Mutating an antibody against a YbjN domain-containing protein

The binder covers a patch of strands and neighbouring loops on a YbjN domain-containing protein from Oxalobacteraceae. The strands offer small polar and hydrophobic side chains, while the loops mix acidic and aromatic ones. Every structure and binding effect here is computed rather than measured.

Target: MDANLFTQSETNGLQMRDVSLFDDGSGGSCTLHVQTSPFQAQVVFFFDDPSLSAFVEQLKGLENTLEGQARLGNTYEDPYIRFVGNGMGHVIVDGVLQVSGDHMQRLEFEFRTDQTALGPFIQGLLEVAESNKL

Starting antibody Fv: VH: QVQLQQSGPELVRPGASVKMSCKASGYTITKSKMHWVKQRPGQALEWIGMIIPKHDIITLNQKFRGKATLNVDKSSNTAYMQLSSLTSEDSAVYYCARLGSYSAYWGQGTTLTVSS VL: DIQMTQSPASLSASVGETVTITCRASENLKKGVTWYQQKQGKSPQLLVYNTNNLAEGVPSRFSGSGSGTQFSLKINSLQPEDFGGYFCQHKRRFPLTFGGGTKLEVK

Backbone model:
């Protein structure tokens, strides 16, 4: 199951692909695609802080008020994605992607989106959360 | 009935390597994470590391980098840990464990004795 | 690394007594603490998860409490099967660490 954030610019976006939750409640994983012109990245993203349901509730609040934030990350590592409202009709998406190994790769990114992109993204995450509760 | 069945005791000489197994039943290992833990007699448990089998992502305690290697065989539903350059400090019981938010399942342990 | 300081290291008590074991973390634990029981020669068994939730099959005489950096495991009215080892664990960040353990012995 996927959750897609497509911005009006079409050169910026964020997609969580093949989202799955571990059966023991210890978080989830996906393939995270980020496009933030002129860069793009694809990494495996492990997330456990907060729960996916809590992140979705933060996003719903942000969509309704355009204030506050929603952050999804990993308790143990630096990578995260974050949505921040400014109360002025804009939402900033930012985060850190990182791959460790023989050579470390790291991307810090930021791009603007608006509330019209949040609805479809939230709906995709809701479907993931609901299917894994069963 | 989640069960983790570990391989039997090992008696090895210093400088050798050993590979231990942890066979999971009652669930598919790609739907969870697998942890490895060391316990020397009379000492606290020590976390070695974790593997996420779905993505082959390994996180090791820095103390065990160069010592421990974690792998899985998805087709046999089995996790493996290899320890290299063995010394007497490696003599311990080693556990595999599935450590969830609501549950924990531990293997029975593999006793490793490193003796000259 | 997060350090888990567990006390006491050993404790002698009689059947029917109430005992409390404590665990102090070197920083705030967002996901609380996990408690395990380990009998001699056996693998650990889960008692309490997320600070105060009893694992399935754990008797109600066990209880966990605490927040932030201070956590406790309480055993009311000790039974013969309760003697053994106990230790805490955090899941806040890597490396995962465990308390040094408490050996609960019959007096």
């Amino acid at each position: 199951m996927d959750a897609n954030l497509f911005t009006q610019s079409e050169t910026n976006g964020l997609q969580m692909r093949d989202v799955s939750l571990f059966d023991d409640g210890s978080g989830g994983s996906c393939t995270l695609h980020v496009q933030t012109s002129p860069f793009q990245a694809q990494v495996v993203f492990f997330f456990d802080d907060p729960s996916l349901s809590a992140f979705v509730e933060q996003l719903k609040g942000l969509e309704n008020t355009l204030e506050g934030q929603a952050r999804l990350g990993n308790t143990y590592e630096d990578p995260y994605i974050r949505f921040v409202g400014n109360g002025m009709g804009h939402v900033i998406v930012d985060g850190v992607l990182q791959v460790s190994g023989d050579h470390m790769q790291r991307l810090e990114f930021e791009f603007r989106t608006d509330q019209t992109a949040l609805g479809p993204f939230i709906q995709g995450l809701l479907e993931v959360a609901e299917s894994n509760k069963l | 009935q989640v069960q983790l069945q570990q391989s039997g005791p090992e008696l090895v000489r210093p400088g050798a390597s050993v590979k231990m197994s942890c066979k999971a039943s009652g669930y598919t290992i790609t739907k969870s994470k697998m942890h490895w833990v060391k316990q020397r007699p009379g000492q606290a448990l020590e976390w070695i590391g974790m593997i996420i089998p779905k993505h082959d992502i390994i996180t090791l305690n820095q103390k065990f980098r160069g010592k421990a290697t974690l792998n899985v065989d998805k087709s046999s539903n089995t996790a493996y840990m290899q320890l290299s350059s063995l010394t007497s400090e490696d003599s311990a019981v080693y556990y595999c464990a599935r450590l969830g938010s609501y549950s924990a399942y531990w293997g029975q342990g593999t006793t490793l004795t490193v003796s000259s | 690394d997060i350090q888990m300081t567990q006390s006491p290291a050993s404790l002698s008590a009689s059947v029917g007594e109430t005992v409390t074991i404590t665990c102090r973390a070197s920083e705030n634990l967002k996901k609380g603490v996990t408690w395990y029981q380990q009998k001699q020669g056996k693998s650990p068994q889960l008692l309490v998860y997320n600070t105060n939730n009893l694992a399935e099959g754990v008797p109600s005489r066990f209880s966990g409490s605490g927040s932030g950096t201070q956590f406790s495991l309480k055993i009311n009215s000790l039974q013969p099967e309760d003697f053994g080892g106990y230790f805490c664990q955090h899941k806040r960040r890597f490396p995962l660490t465990f308390g040094g353990g408490t050996k609960l012995e019959v007096k």

Numbering runs sequentially along each chain, and binder residues are marked heavy or light. Each mutant is built on and compared with the baseline, the best design so far.

Problem: In what direction, if any, would heavy I57Y move predicted binding?

Solution: Upward. Both side chains at this CDR-H2 position rest against target V44, and nearby heavy H55 gains contact with target C30. The larger ring may cover the strands better. This mutant becomes the baseline.

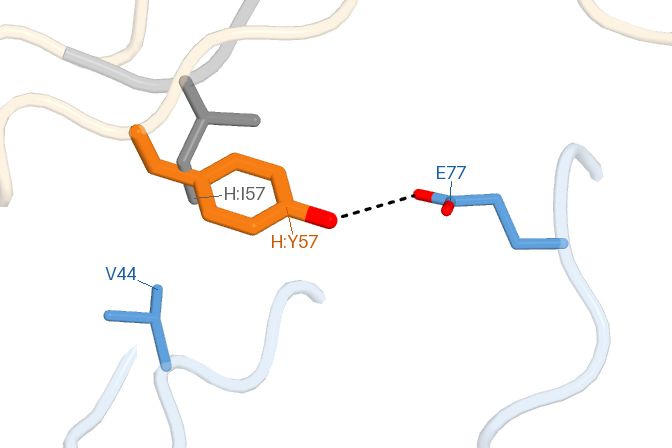
Heavy I57Y near target V44 and E77, with the old side chain gray, the new one orange and target residues blue. Dashes in these pictures mark polar contacts in a single prediction; the text goes by what most predictions agree on, which may be fewer bonds.

Problem: How does predicted binding shift, if at all, with heavy K33Q/H55N plus light L96Y?

Solution: It hardly shifts, so the baseline stays. In CDR-H1, heavy Q33 keeps the lysine's packing on target F22 and F46 and its hydrogen bonding to target S26. Heavy N55 still bonds to target S29 but leaves C30, and light Y96, in CDR-L3, gives up target Y76. Individual effects could be cancelling.

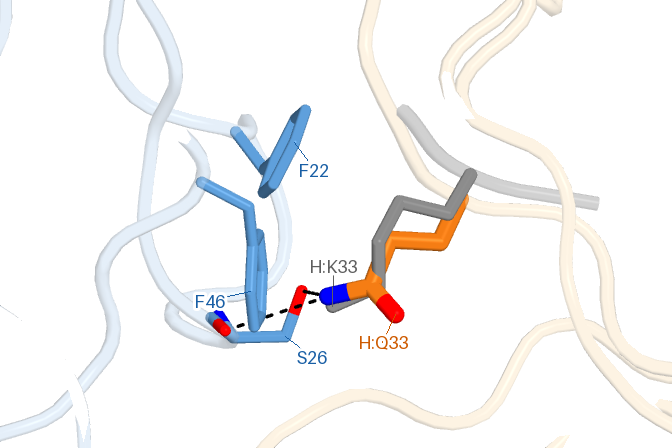
Heavy K33Q beside target F22, S26 and F46.

Problem: Is this binder predicted to be improved by heavy G100P?

Solution: It appears not; binding worsens sharply. The CDR-H3 glycine only grazes target D24 and S26. Proline presses on D24, while heavy K33 loses target S26 and F46. A rigid ring may distort the loop.

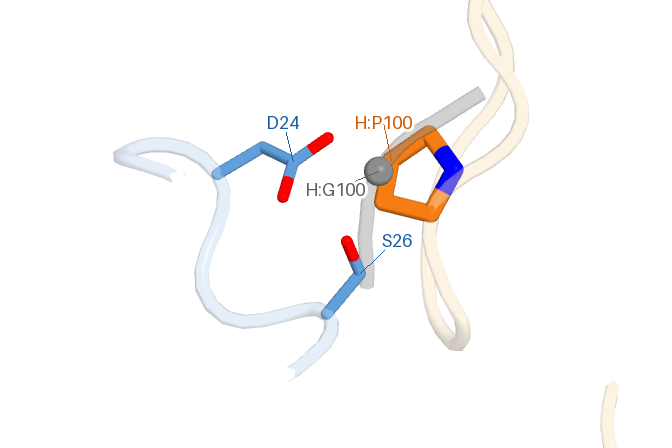
Heavy G100P beside target D24 and S26.

Problem: Which better describes heavy H55S: a stronger predicted binder than the baseline, or a weaker one?

Solution: A weaker one. Serine keeps contact with target V44 but loses the histidine's hydrogen bond to target S29 and its packing on C30. It is probably too short to reach S29, which asparagine still can.

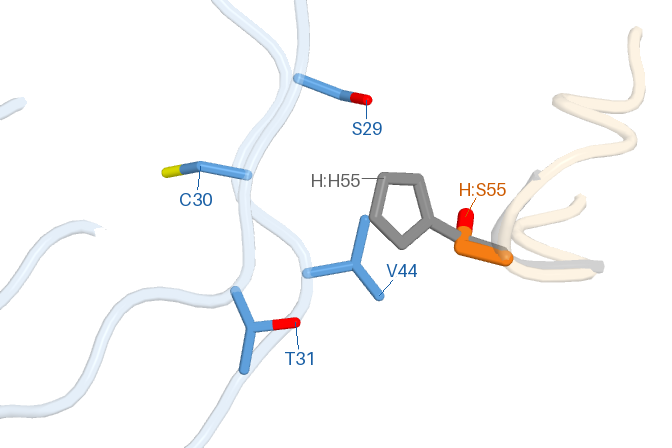
Heavy H55S with target S29, C30, T31 and V44.

Problem: Does heavy I52Y cost us anything in predicted binding?

Solution: Yes, a great deal. The CDR-H2 isoleucine lies against target F22 and F46, and with tyrosine the complex cannot be modelled reliably. There may be no room for another ring, although an uncertain structure cannot confirm this.

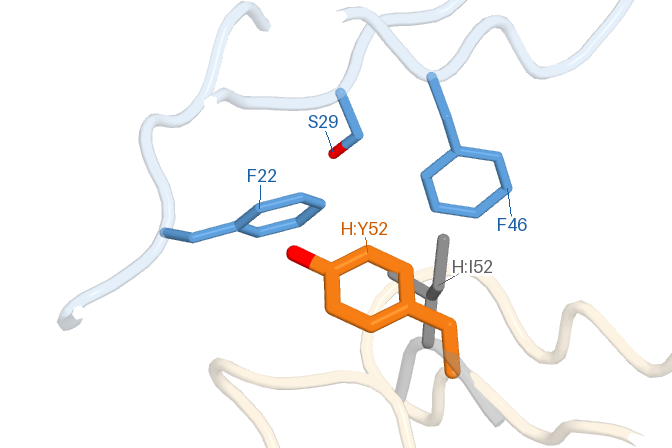
Heavy I52Y with target F22, S29 and F46.

Problem: Say what heavy S32I does to the modelled interaction.

Solution: It loosens it. The CDR-H1 serine hydrogen-bonds to target D24, whereas isoleucine has no hydroxyl and merely brushes target F22. Heavy S101 also loses its backbone bond to D24, and new salt bridges elsewhere apparently fail to compensate.

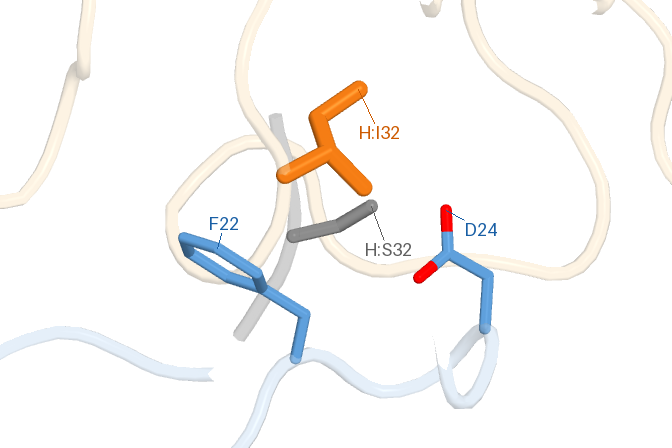
Heavy S32I near target F22 and D24.

Problem: Which way, if any, would heavy G100A move predicted binding?

Solution: Steeply downward. The binder repositions, leaving the alanine near target D48 and T75 instead of D24 and S26. Heavy K31, S32 and K33 lose their respective contacts with target D23's backbone, D24 and F22. The fit seems sensitive even to an added methyl group here.

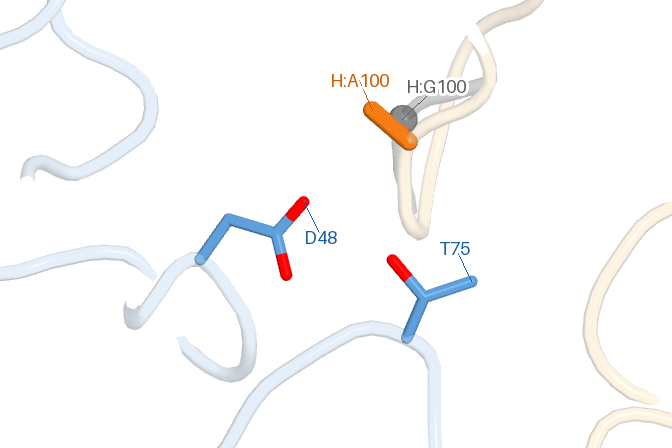
Heavy G100A near target D48 and T75, with the old binder laid onto the new pose.

Problem: Can you tell how predicted binding shifts, if at all, with light K91E?

Solution: It shifts upward. The CDR-L3 lysine just skims target T75 and Y76, and glutamate skims only T75. These contacts do not explain why reversing the charge helps. The mutation joins heavy I57Y in the baseline.

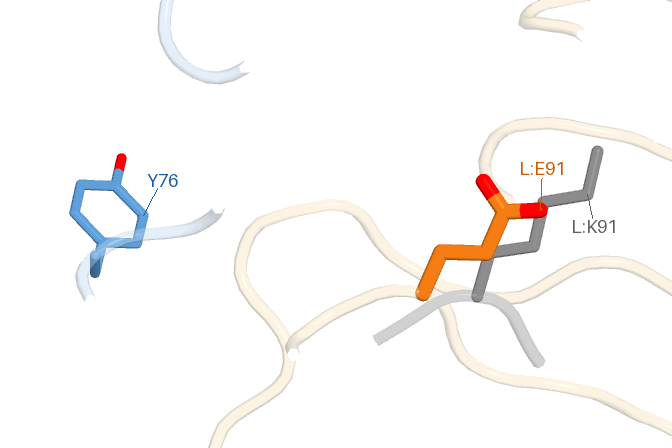
Light K91E near target Y76.

Problem: Does heavy K31P improve this binder in the predictions?

Solution: It appears not; binding worsens greatly. The CDR-H1 lysine sits against target D23, bonded backbone to backbone. Proline moves to target F22 and S29 as the pose changes, and heavy K33 loses F22. Proline's stiff backbone and missing amide hydrogen may both contribute.

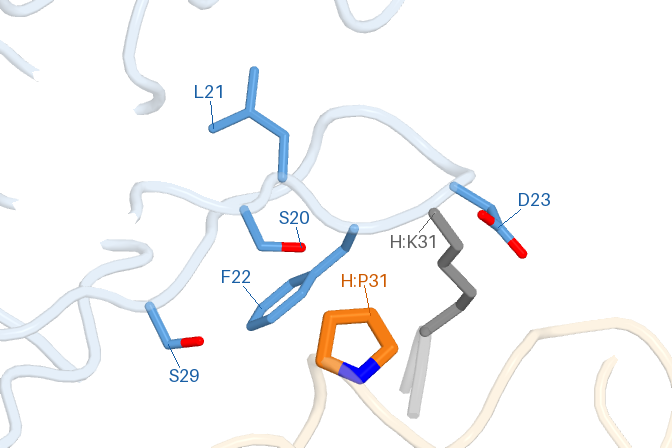
Heavy K31P with target S20, L21, F22, D23 and S29.

Problem: Is heavy G100R a stronger predicted binder than the baseline, or a weaker one?

Solution: A much weaker one. Unlike glycine, arginine forms a salt bridge with target D24 and reaches F22. However, heavy S32 loses its bond to D24, and heavy K33 its bond to the target S26 backbone. The new charge pair seems to come at its neighbours' expense.

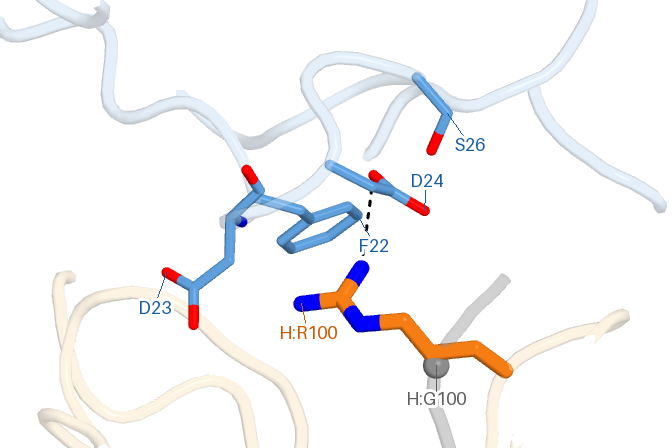
Heavy G100R with target F22, D23, D24 and S26.

Problem: Does light R93N cost any predicted binding?

Solution: No cost; binding holds about level. The CDR-L3 arginine has little contact with target T75, while asparagine settles against target Y76. Light N28 gains a hydrogen bond to Y76, but light K31 loses its salt bridge with target D48. The trade looks even, and the baseline stays.

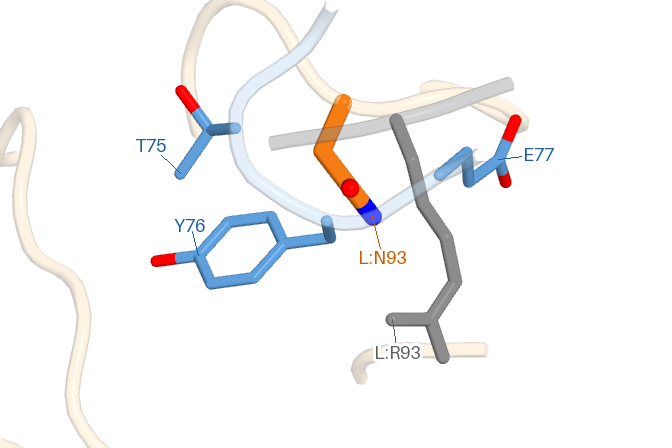
Light R93N beside target T75, Y76 and E77.

Problem: Say what heavy K31E does to the predicted interaction.

Solution: It loosens it. Glutamate keeps the backbone bond and packing with target D23, but sets one negative charge beside another. Repulsion is the likely cost, milder than the disruption with proline.

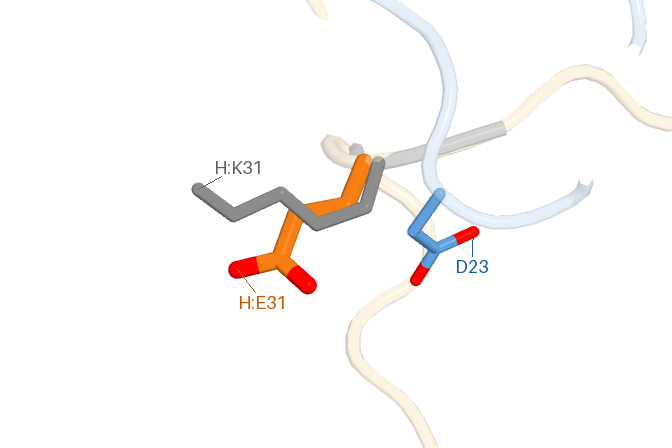
Heavy K31E beside target D23.

Problem: In what direction, if any, would heavy Y57D/G100S plus light R92L move predicted binding?

Solution: Far downward, with no trustworthy structure. The mutations replace the ring on target V44, the glycine near target D24, and a CDR-L3 arginine paired with target E77. Aspartate seems ill suited to a hydrophobic contact, but no single mutation can be blamed.

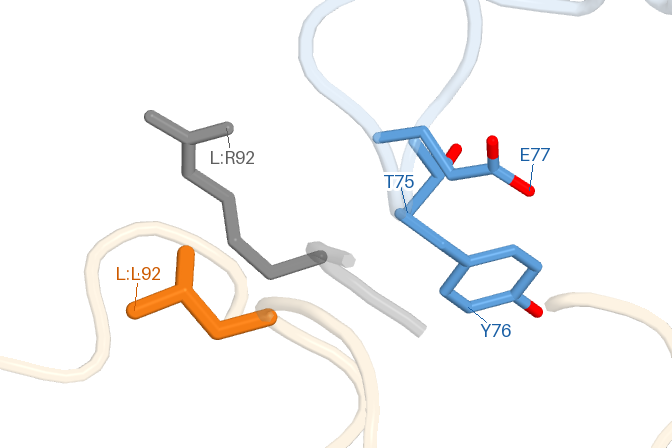
Light R92L with target T75, Y76 and E77.

Problem: How does predicted binding shift, if at all, with heavy K54R/G100S plus light R92Y?

Solution: It shifts upward, and all three mutations enter the baseline. In CDR-H2, heavy R54 keeps the salt bridge with target D18 and packs on S20, while the lysine's hydrogen bonds there disappear. Heavy H55 now bonds to D18, and heavy M50 meets target F46. Heavy S100 only brushes target D24, and heavy S32 and S101 lose their bonds to it. Light Y92 gives up the salt bridge with target E77.

The credit cannot be divided. Still, serine is tolerated at heavy 100 in this combination, so size alone cannot explain alanine's result.

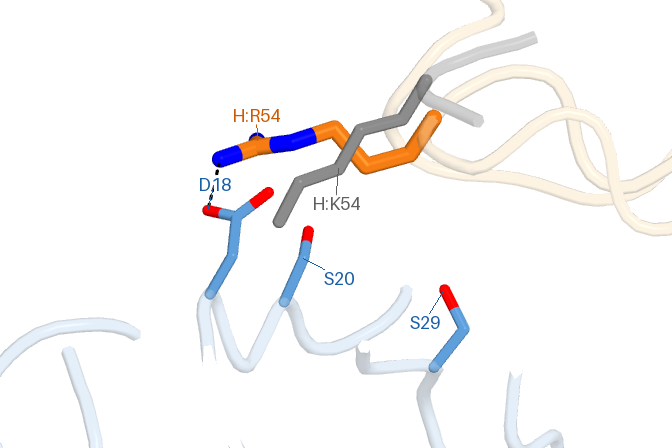
Heavy K54R with target D18, S20 and S29.

Problem: Is this binder expected to be improved by light F94Y?

Solution: It appears not; binding falls steeply. The CDR-L3 phenylalanine lies against target Y76 and E77 and forms a backbone bond with Y76. Tyrosine loses all this and only grazes target F46. Its hydroxyl may not fit where the plain ring does.

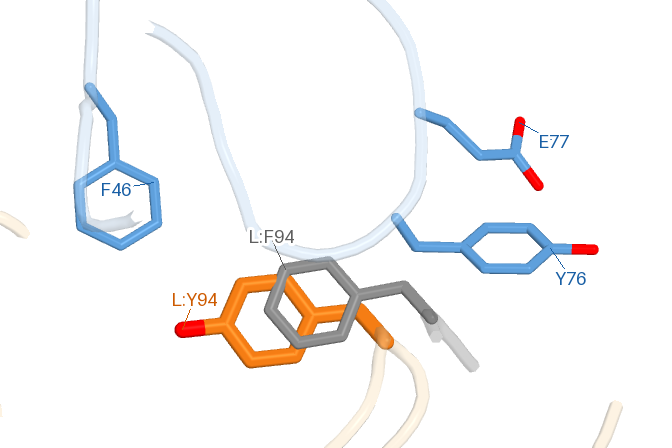
Light F94Y with target F46, Y76 and E77.

Problem: Which better describes heavy Y57I: a stronger predicted binder than the baseline, or a weaker one?

Solution: A far weaker one. In this baseline the tyrosine spans target V44, F46 and E77, hydrogen-bonding to E77. Isoleucine keeps only V44 and F46. Heavy T59 also loses E77, and light F94 its backbone bond to target Y76. Tyrosine's reach and hydroxyl seem to link the strands to this loop.

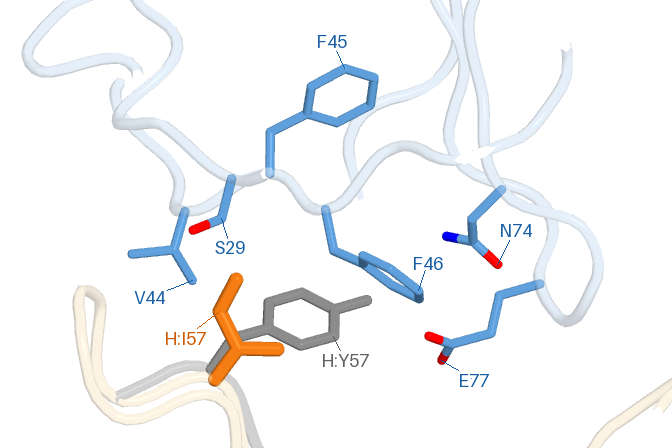
Heavy Y57I with target S29, V44, F45, F46, N74 and E77.

Problem: Does light L96K cost us anything in predicted binding?

Solution: Yes, a lot. Leucine rests on target Y76, while lysine finds no lasting partner. Heavy Y57 and T59 lose their bonds to target E77, and light F94 its bond to Y76. The earlier combination containing light L96Y also leaves Y76 yet holds level, so the added charge may matter more than the missing contact.

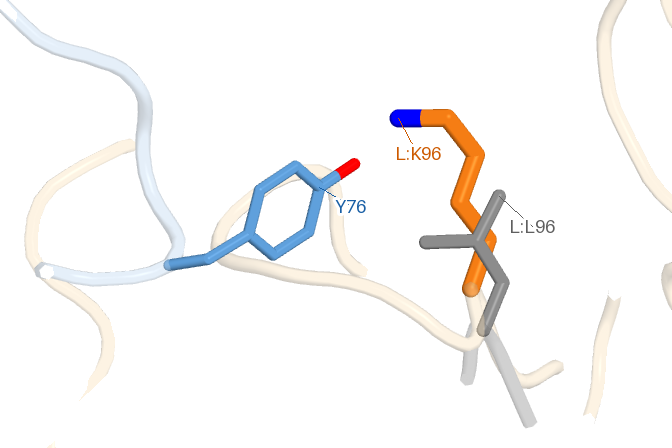
Light L96K near target Y76.

The best design overall carries heavy K54R/I57Y/G100S and light K91E/R92Y. Its modelled interface is confident, and it is predicted to bind far better than the starting antibody.

Final sequence: VH: QVQLQQSGPELVRPGASVKMSCKASGYTITKSKMHWVKQRPGQALEWIGMIIPRHDYITLNQKFRGKATLNVDKSSNTAYMQLSSLTSEDSAVYYCARLSSYSAYWGQGTTLTVSS VL: DIQMTQSPASLSASVGETVTITCRASENLKKGVTWYQQKQGKSPQLLVYNTNNLAEGVPSRFSGSGSGTQFSLKINSLQPEDFGGYFCQHEYRFPLTFGGGTKLEVK

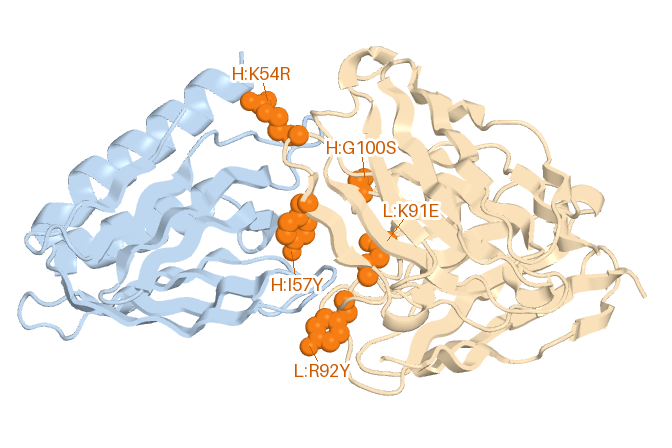
The final complex, with the target pale blue, the binder pale orange and side chains that differ from the start as orange spheres.

The predictions favor close-fitting hydrophobic cover for target F22, V44 and F46, supplied by heavy M50, I52, Y57 and K33. Tyrosine suits heavy 57, where it also bonds to target E77 alongside heavy T59. Heavy 55 needs a polar side chain long enough to reach target S29. Target Y76 is best met by phenylalanine at light 94, supported by leucine at light 96.

Around the acidic loops, the favored design places heavy R54 at target D18, heavy K31 and R98 at target D23, and light R93 at target D78. Positive charge is no general remedy, though: the predictions prefer glutamate to lysine at light 91 and disfavor light L96K.

They also argue against proline or glutamate at heavy 31, isoleucine at heavy 32, and tyrosine at heavy 52 or light 94. At heavy 100 they favor glycine, or serine alongside heavy K54R and light R92Y, over proline, alanine and arginine.